Client: The target is the NadR/Ttd14 AAA domain-containing protein from Entamoeba histolytica: MKYQQFIVITGGVGVGKSTLIHNLKRSLPKKERIFIKEYIDFKPSTGKKMLEETLKGKGSMYELQLFIIDCFKEQLERAKQMKYVIMERKLMTFILHMVFQDLMK

The starting nanobody, numbered sequentially along its chain, is: QVQLQESGGGLVQAGGSLRLSCTYSGQTSDIYILGWFRQAPGKERETVATIYKRVGVTQYADAVKGRFTISRDNAKDTVYLEMNSLKPEDTAVYYCASSYTYSASGPWDNWGQGTQVTVSS

A model of the two together, with the target as the first chain:
Amino acid sequence: MKYQQFIVITGGVGVGKSTLIHNLKRSLPKKERIFIKEYIDFKPSTGKKMLEETLKGKGSMYELQLFIIDCFKEQLERAKQMKYVIMERKLMTFILHMVFQDLMK
Amino acid sequence: QVQLQESGGGLVQAGGSLRLSCTYSGQTSDIYILGWFRQAPGKERETVATIYKRVGVTQYADAVKGRFTISRDNAKDTVYLEMNSLKPEDTAVYYCASSYTYSASGPWDNWGQGTQVTVSS
Repeated sequence: MKYQQFIVITGGVGVGKSTLIHNLKRSLPKKERIFIKEYIDFKPSTGKKMLEETLKGKGSMYELQLFIIDCFKEQLERAKQMKYVIMERKLMTFILHMVFQDLMK
Repeated sequence: QVQLQESGGGLVQAGGSLRLSCTYSGQTSDIYILGWFRQAPGKERETVATIYKRVGVTQYADAVKGRFTISRDNAKDTVYLEMNSLKPEDTAVYYCASSYTYSASGPWDNWGQGTQVTVSS
């Protein structure tokens, strides 16, 4: 019950990451796995709105950063209940920096 | 929909303290920000304090900085306003509100009924 597997997807654009993700989705039971996503894919309606407002100079970059962190924290909370946690390396690096900075404060 | 219920208001002497509570229920997973607002008779409603529900970052009106503290307990679906060093000008109806947006400037989507705080000289 406490054993988890972290699957980190690495590589550049065009090296078959979409195929690997597709195969993982077919192989791993949906109820036991979670794919950690960027904010824009995790909450696209709110994410798109906030990004558009920020690009137009109308939104708050600070609030967008808090939302990005919020989305990762929500997904990590859900991941505690999962046997398999899958993420791209760039997301893992970002998450570790967020957690490390929180711990140093 | 989200329902909010305030409690903890009352009469207190200047210099005293009071703790307000707000329980929220319903579709609470969609709440990004919680806030306390107040409205004195004949005045416009004003922001007192806000808190980002998951990340815990807070913001305060200048008039209450250093005297009031907003906090939340996500396990109890409750947000608090601890009010210290109360002044007669803090007398108002205090409202709890929640937002489905990630902007502390609003809009604020759901509101409680309010609780009266009266600070006597």

Consultant: All structures and binding changes here are computed predictions, not experimental observations.

Client: The first step is Ser103 to Gly in the binder's CDR3. What happens?

Consultant: It ranks about level, so the starting design remains the parent sequence. Serine only grazes the target's Glu63, as does glycine. The binder's neighbouring Ala104 loses its backbone hydrogen bond to Glu63, at no evident cost.

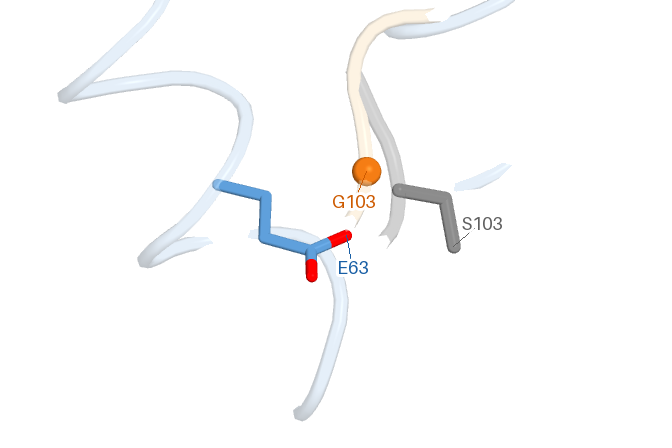
Ser103 to Gly beside Glu63, with the old side chain gray, the new one orange and target residues blue. Throughout, dashed lines are the polar contacts of just the one model drawn; only those that persist from model to model count as bonds in the text.

Client: What about Thr101 to Asn, also in CDR3?

Consultant: That comes out far behind in the prediction, with no reliable placement on the target. Thr101 has no consistent target contact to lose, so contacts don't explain it. Threonine may help shape the loop.

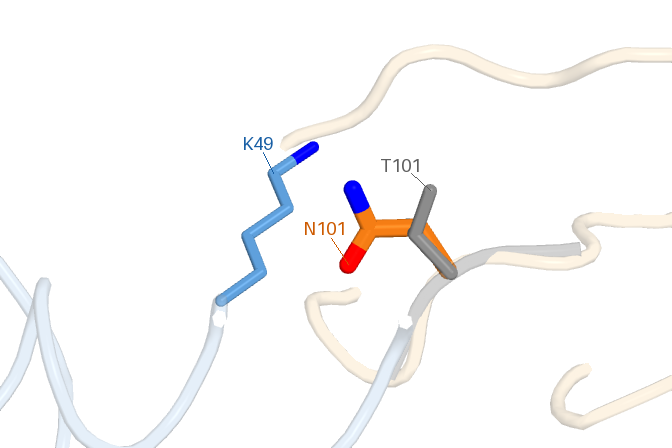
Thr101 to Asn, laid onto the parent's pose, near the target's Lys49.

Client: And Arg54 to Asn, in CDR2?

Consultant: It ranks better and becomes the parent sequence. Arginine forms salt bridges with the target's Asp70, Glu74 and Glu77, but also lies near the positive Lys43. Asparagine hydrogen-bonds and packs with Asp70 and makes a backbone hydrogen bond with Lys73, while the binder's Tyr52 and Tyr102 gain packing against Glu63. Relief from charge repulsion, with this adjusted fit, may outweigh the lost salt bridges.

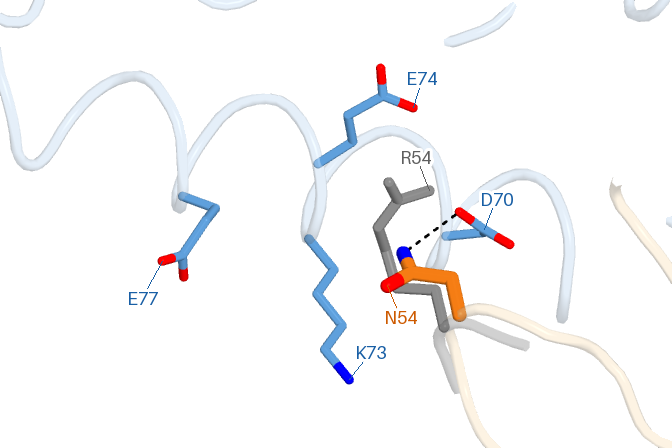
Arg54 to Asn with the target's Asp70, Lys73, Glu74 and Glu77.

Client: How does Ala104 to Asn in CDR3 fare?

Consultant: It ranks far worse and is dropped. The backbone hydrogen bond to the target's Glu63 survives, so the contacts give no clear cause. There may be little room for a larger, polar side chain.

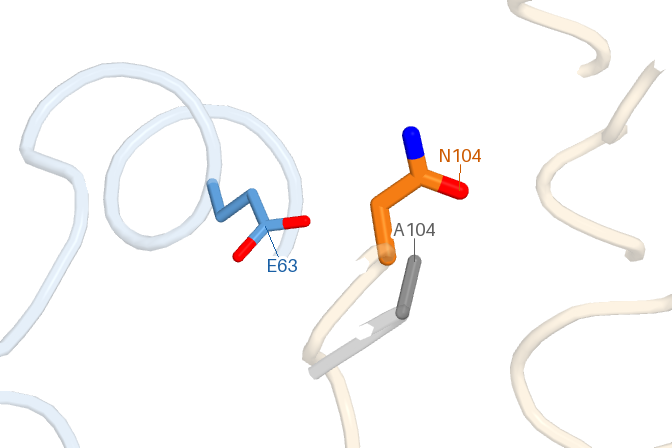
Ala104 to Asn beside the target's Glu63.

Client: What does Ser103 to Arg do?

Consultant: This comes out ahead in the prediction and is carried forward. Where serine merely brushes the target's Glu63, arginine forms salt bridges with both Glu53 and Glu63. It also hydrogen-bonds to Thr54 and the backbones of Met50 and Ser60, and packs against Gly59. A long, positive side chain with several hydrogen-bond donors seems well matched to this acidic site, even though the binder's Tyr102 loses its packing on Glu63.

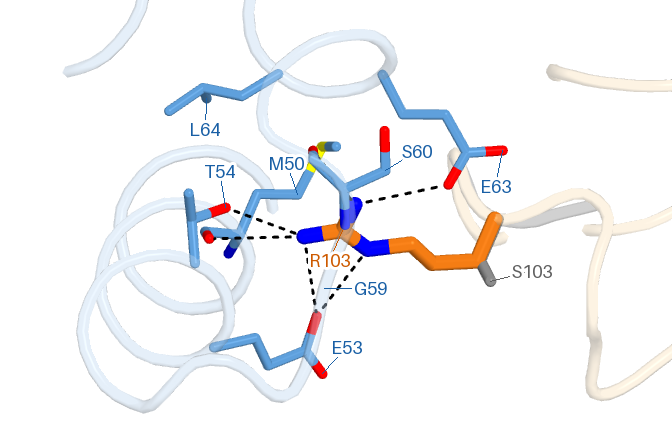
Ser103 to Arg among the target's Met50, Glu53, Thr54, Gly59, Ser60 and Glu63.

Client: The next step combines Tyr32 to Phe in CDR1, Asn54 to Val and Arg103 to Ser. How does it rank?

Consultant: Worse, so the parent sequence stays. Phe32 keeps tyrosine's packing on the target's Phe67 and adds Lys43 and Thr46. Val54 rests against Asp70 without asparagine's hydrogen bonds, and Ser103 gives up arginine's whole network. That last loss probably matters, given the previous step, but the mutations' shares can't be separated.

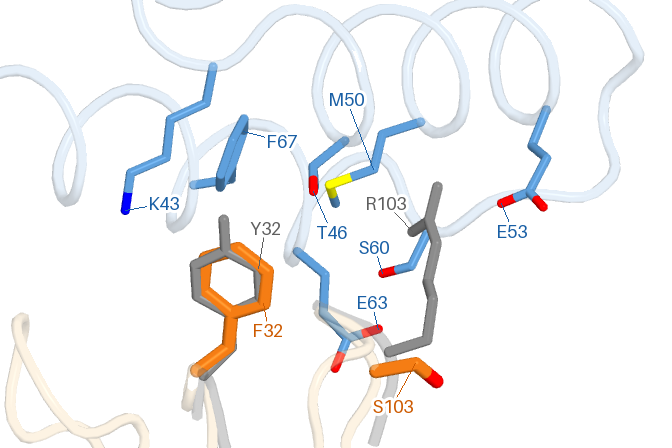
Arg103 to Ser and Tyr32 to Phe, with target residues including Lys43, Glu53, Glu63 and Phe67.

Client: What about Asn54 to Tyr alone?

Consultant: It falls far behind in the prediction. The ring lies against the target's Asp70, Lys73, Glu74 and Glu77, with a backbone hydrogen bond to Asp70. However, the binder's Tyr52 loses its hold on Glu63, and its Val57 leaves Leu66. Accommodating the ring may shift CDR2, a cost that new contacts at binder positions 32 and 55 apparently don't repay.

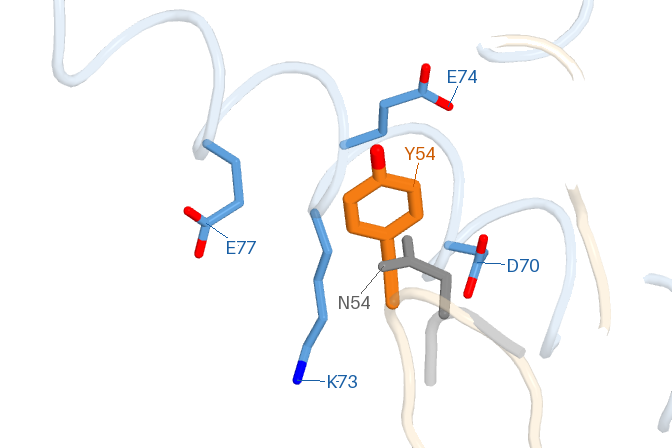
Asn54 to Tyr with the target's Asp70, Lys73, Glu74 and Glu77.

Client: And Arg103 to Ile?

Consultant: That ranks far worse, and no dependable bound arrangement emerges. Isoleucine cannot replace the salt bridges to the target's Glu53 and Glu63. Since serine and glycine still allow docking, the branched, hydrophobic side chain may also be a poor fit in itself.

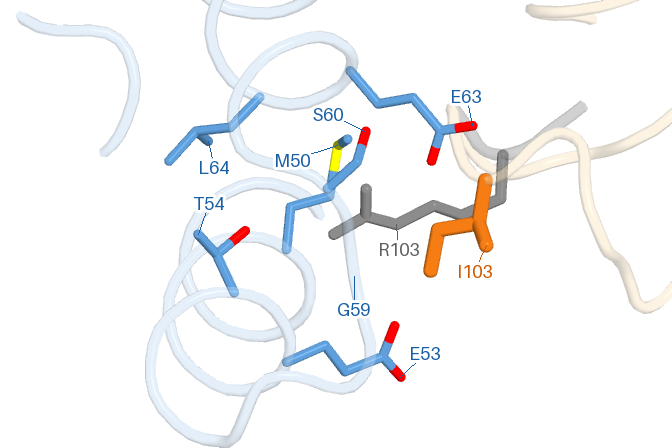
Arg103 to Ile among the target's Met50, Glu53, Thr54, Ser60 and Glu63.

Client: What happens with Asn54 to Glu?

Consultant: The design comes out far behind in the prediction, and its position on the target is uncertain. Glutamate would put a negative charge where asparagine hydrogen-bonds to the target's Asp70, close to Glu74. Repulsion is a plausible contributor.

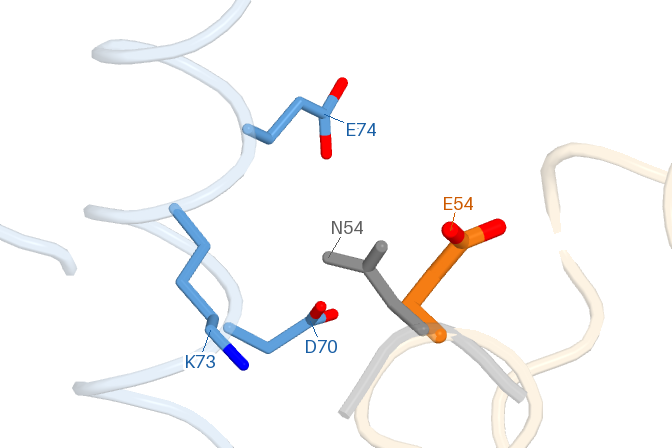
Asn54 to Glu near the target's Asp70, Lys73 and Glu74.

Client: Suppose Val55 in CDR2, and Tyr102 and Arg103 in CDR3, all change to Asn?

Consultant: The combination ranks far worse, without a convincing docked structure. In the parent sequence, Val55 packs on the target's Asp70, Tyr102 covers Met50, Leu66 and Phe67, and Arg103 pairs with Glu53 and Glu63. Small, neutral amides probably replace neither the hydrophobic surface nor the charge, though no single mutation can be blamed.

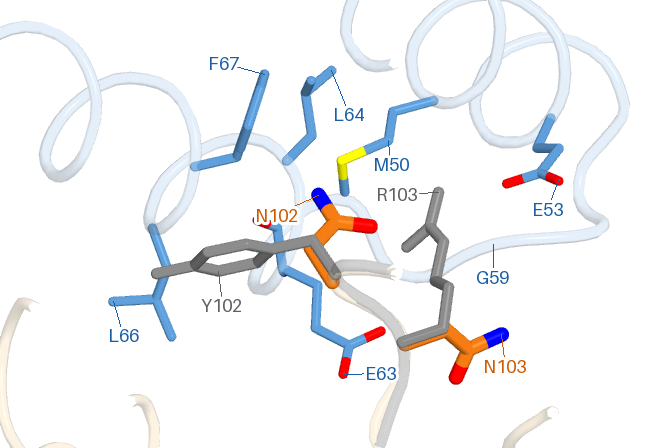
Tyr102 to Asn and Arg103 to Asn, laid onto the parent's pose, near the target's Met50, Glu53, Glu63, Leu66 and Phe67.

Client: How about Asn54 to Gln?

Consultant: Far behind in the prediction, again with no trustworthy placement. Glutamine carries the same amide one carbon farther out, which may spoil the hydrogen bond to the target's Asp70. It is neutral, so charge alone can't account for this position's preferences. Nor can length, since arginine docks here.

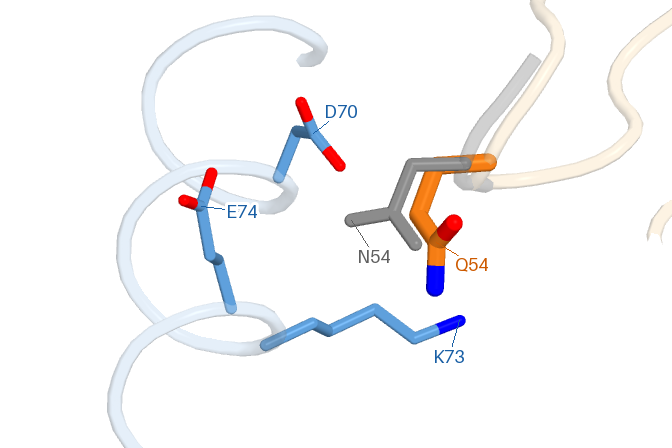
Asn54 to Gln near the target's Asp70, Lys73 and Glu74.

Client: What comes of Tyr32 to Phe, Tyr52 to Trp in CDR2 and Ala104 to Asp together?

Consultant: They rank far worse, leaving the binding geometry unresolved. In the parent sequence, Tyr32 packs on the target's Phe67, Tyr52 contacts Glu63 and Leu66, and Ala104's backbone bonds to Glu63. Tryptophan might crowd that area and aspartate might repel Glu63, but this step isolates neither effect.

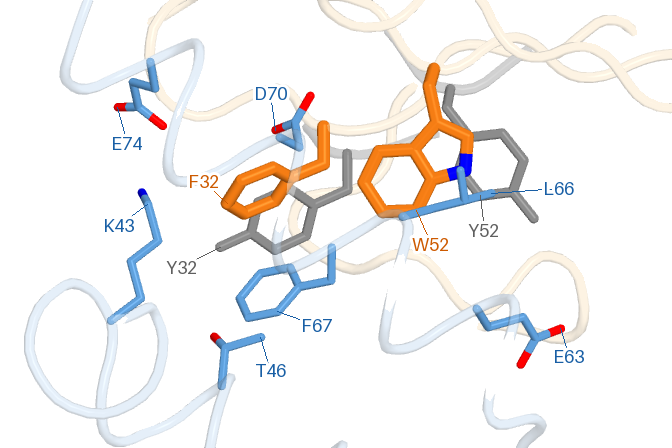
Tyr52 to Trp and Tyr32 to Phe, with target residues including Lys43, Glu63, Leu66 and Phe67.

Client: And Tyr102 to Met by itself?

Consultant: It comes out far behind in the prediction and fails to settle reliably on the target. Tyrosine packs against the target's Met50, Leu66, Phe67 and Asp70, and hydrogen-bonds to Asp70. Methionine is hydrophobic but lacks the flat ring and the hydroxyl, which suggests that hydrophobicity alone is insufficient.

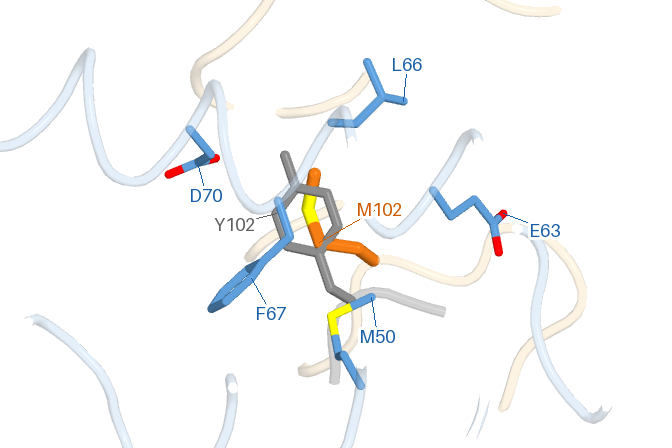
Tyr102 to Met among the target's Met50, Leu66, Phe67 and Asp70.

Client: What about Tyr52 to Arg, Asn54 to Arg and Val55 to Ile, all in CDR2?

Consultant: This set ranks better and becomes the parent sequence. Arg52 replaces tyrosine's hydrogen bond to the target's Glu63 with a salt bridge, and still packs on Leu66. Arg54 restores the salt bridges to Asp70, Glu74 and Glu77 while keeping a backbone hydrogen bond with Lys73. Ile55 extends valine's packing from Asp70 to Leu66.

Asparagine outranks arginine at 54 in the earlier step, but this time arginine shows no close approach to Lys43. Its value may depend on its neighbours, and the gain belongs to the three mutations together.

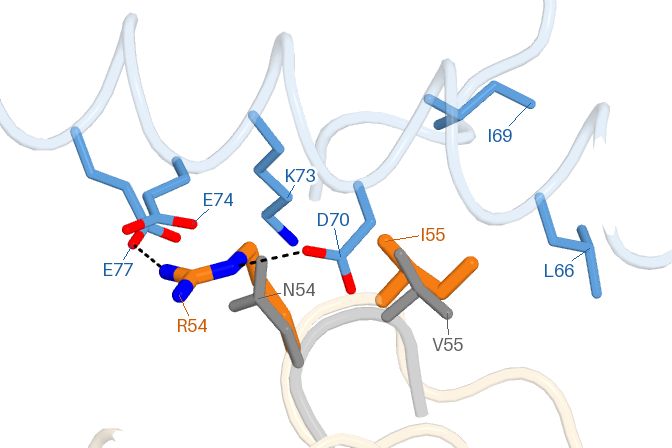
Asn54 to Arg and Val55 to Ile with the target's Leu66, Asp70, Lys73, Glu74 and Glu77.

Client: How do Arg54 to Tyr, Ile55 to Val and Arg103 to His compare?

Consultant: They come out behind in the prediction and aren't kept. Tyr54 packs against the same target residues as arginine but forms no salt bridges. His103 hydrogen-bonds to Glu53 and Glu63 in place of arginine's wider network. Val55 adds contacts with Ile69 and Lys73, and CDR1 rearranges around Lys43 and Thr46. The lost charge pairs plausibly outweigh the added packing.

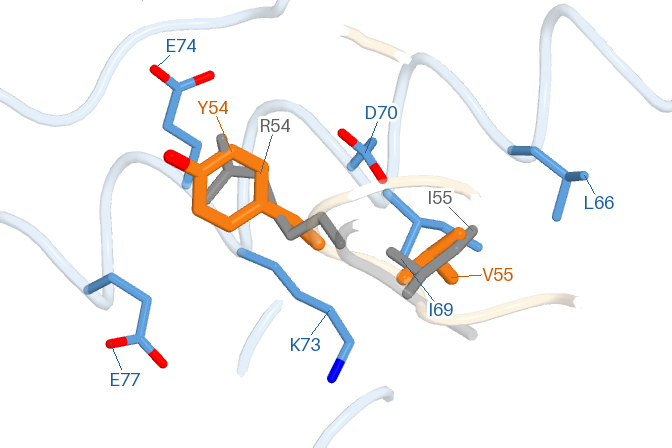
Arg54 to Tyr and Ile55 to Val with the target's Leu66, Ile69, Asp70, Lys73, Glu74 and Glu77.

Client: And Arg103 to Glu?

Consultant: It ranks far worse. Glutamate finds a salt bridge with the target's Lys49 and packs on Glu63, but it sits near the like-charged Glu53 and loses arginine's bonds. The reversed charge probably conflicts with this acidic site.

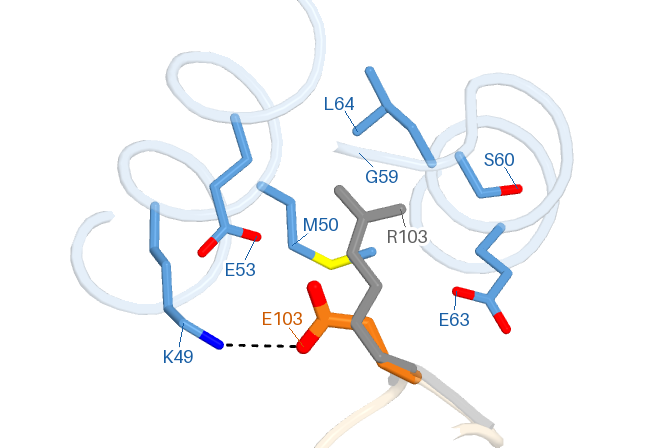
Arg103 to Glu with target residues including Lys49, Glu53 and Glu63.

Client: Which design is best overall?

Consultant: The one carrying Tyr52 to Arg, Val55 to Ile and Ser103 to Arg, with position 54 back at its original arginine. It ranks far better than the start, although its predicted interface is only moderately confident.

Its sequence is: QVQLQESGGGLVQAGGSLRLSCTYSGQTSDIYILGWFRQAPGKERETVATIRKRIGVTQYADAVKGRFTISRDNAKDTVYLEMNSLKPEDTAVYYCASSYTYRASGPWDNWGQGTQVTVSS

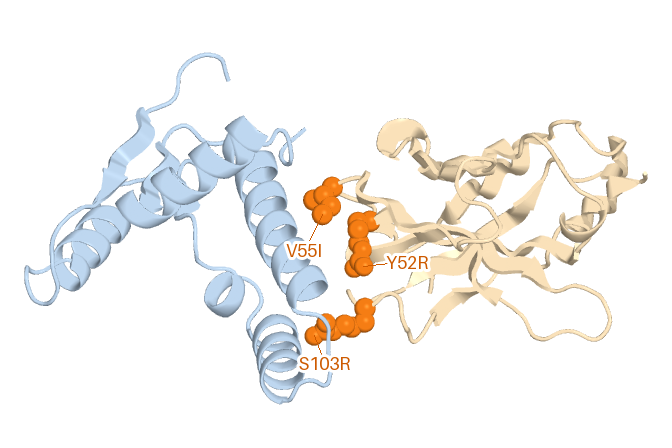
The final complex, with the target pale blue, the binder pale orange and side chains differing from the start as orange spheres.

Client: So what does this target want from a binder?

Consultant: The predictions favor positive charges on its acidic residues, around a hydrophobic centre. The clearest single choices are the binder's Arg103, pairing with the target's Glu53 and Glu63, and Tyr102, covering Met50, Leu66 and Phe67 while bonding to Asp70.

In the binder's CDR2, they favor Arg52, Arg54 and Ile55 as a set, facing the target's Glu63, Leu66, Asp70, Glu74 and Glu77. Asparagine also suits position 54 alongside Tyr52 and Val55. The binder's Tyr32 and Val57 add packing on Phe67 and Leu66 respectively, though neither is changed alone.

The predictions argue against glutamate at binder positions 54 or 103, glutamine or tyrosine at 54, isoleucine at 103 and methionine at 102. They also favor keeping Thr101 and Ala104, where asparagine is costly for reasons the contacts don't reveal.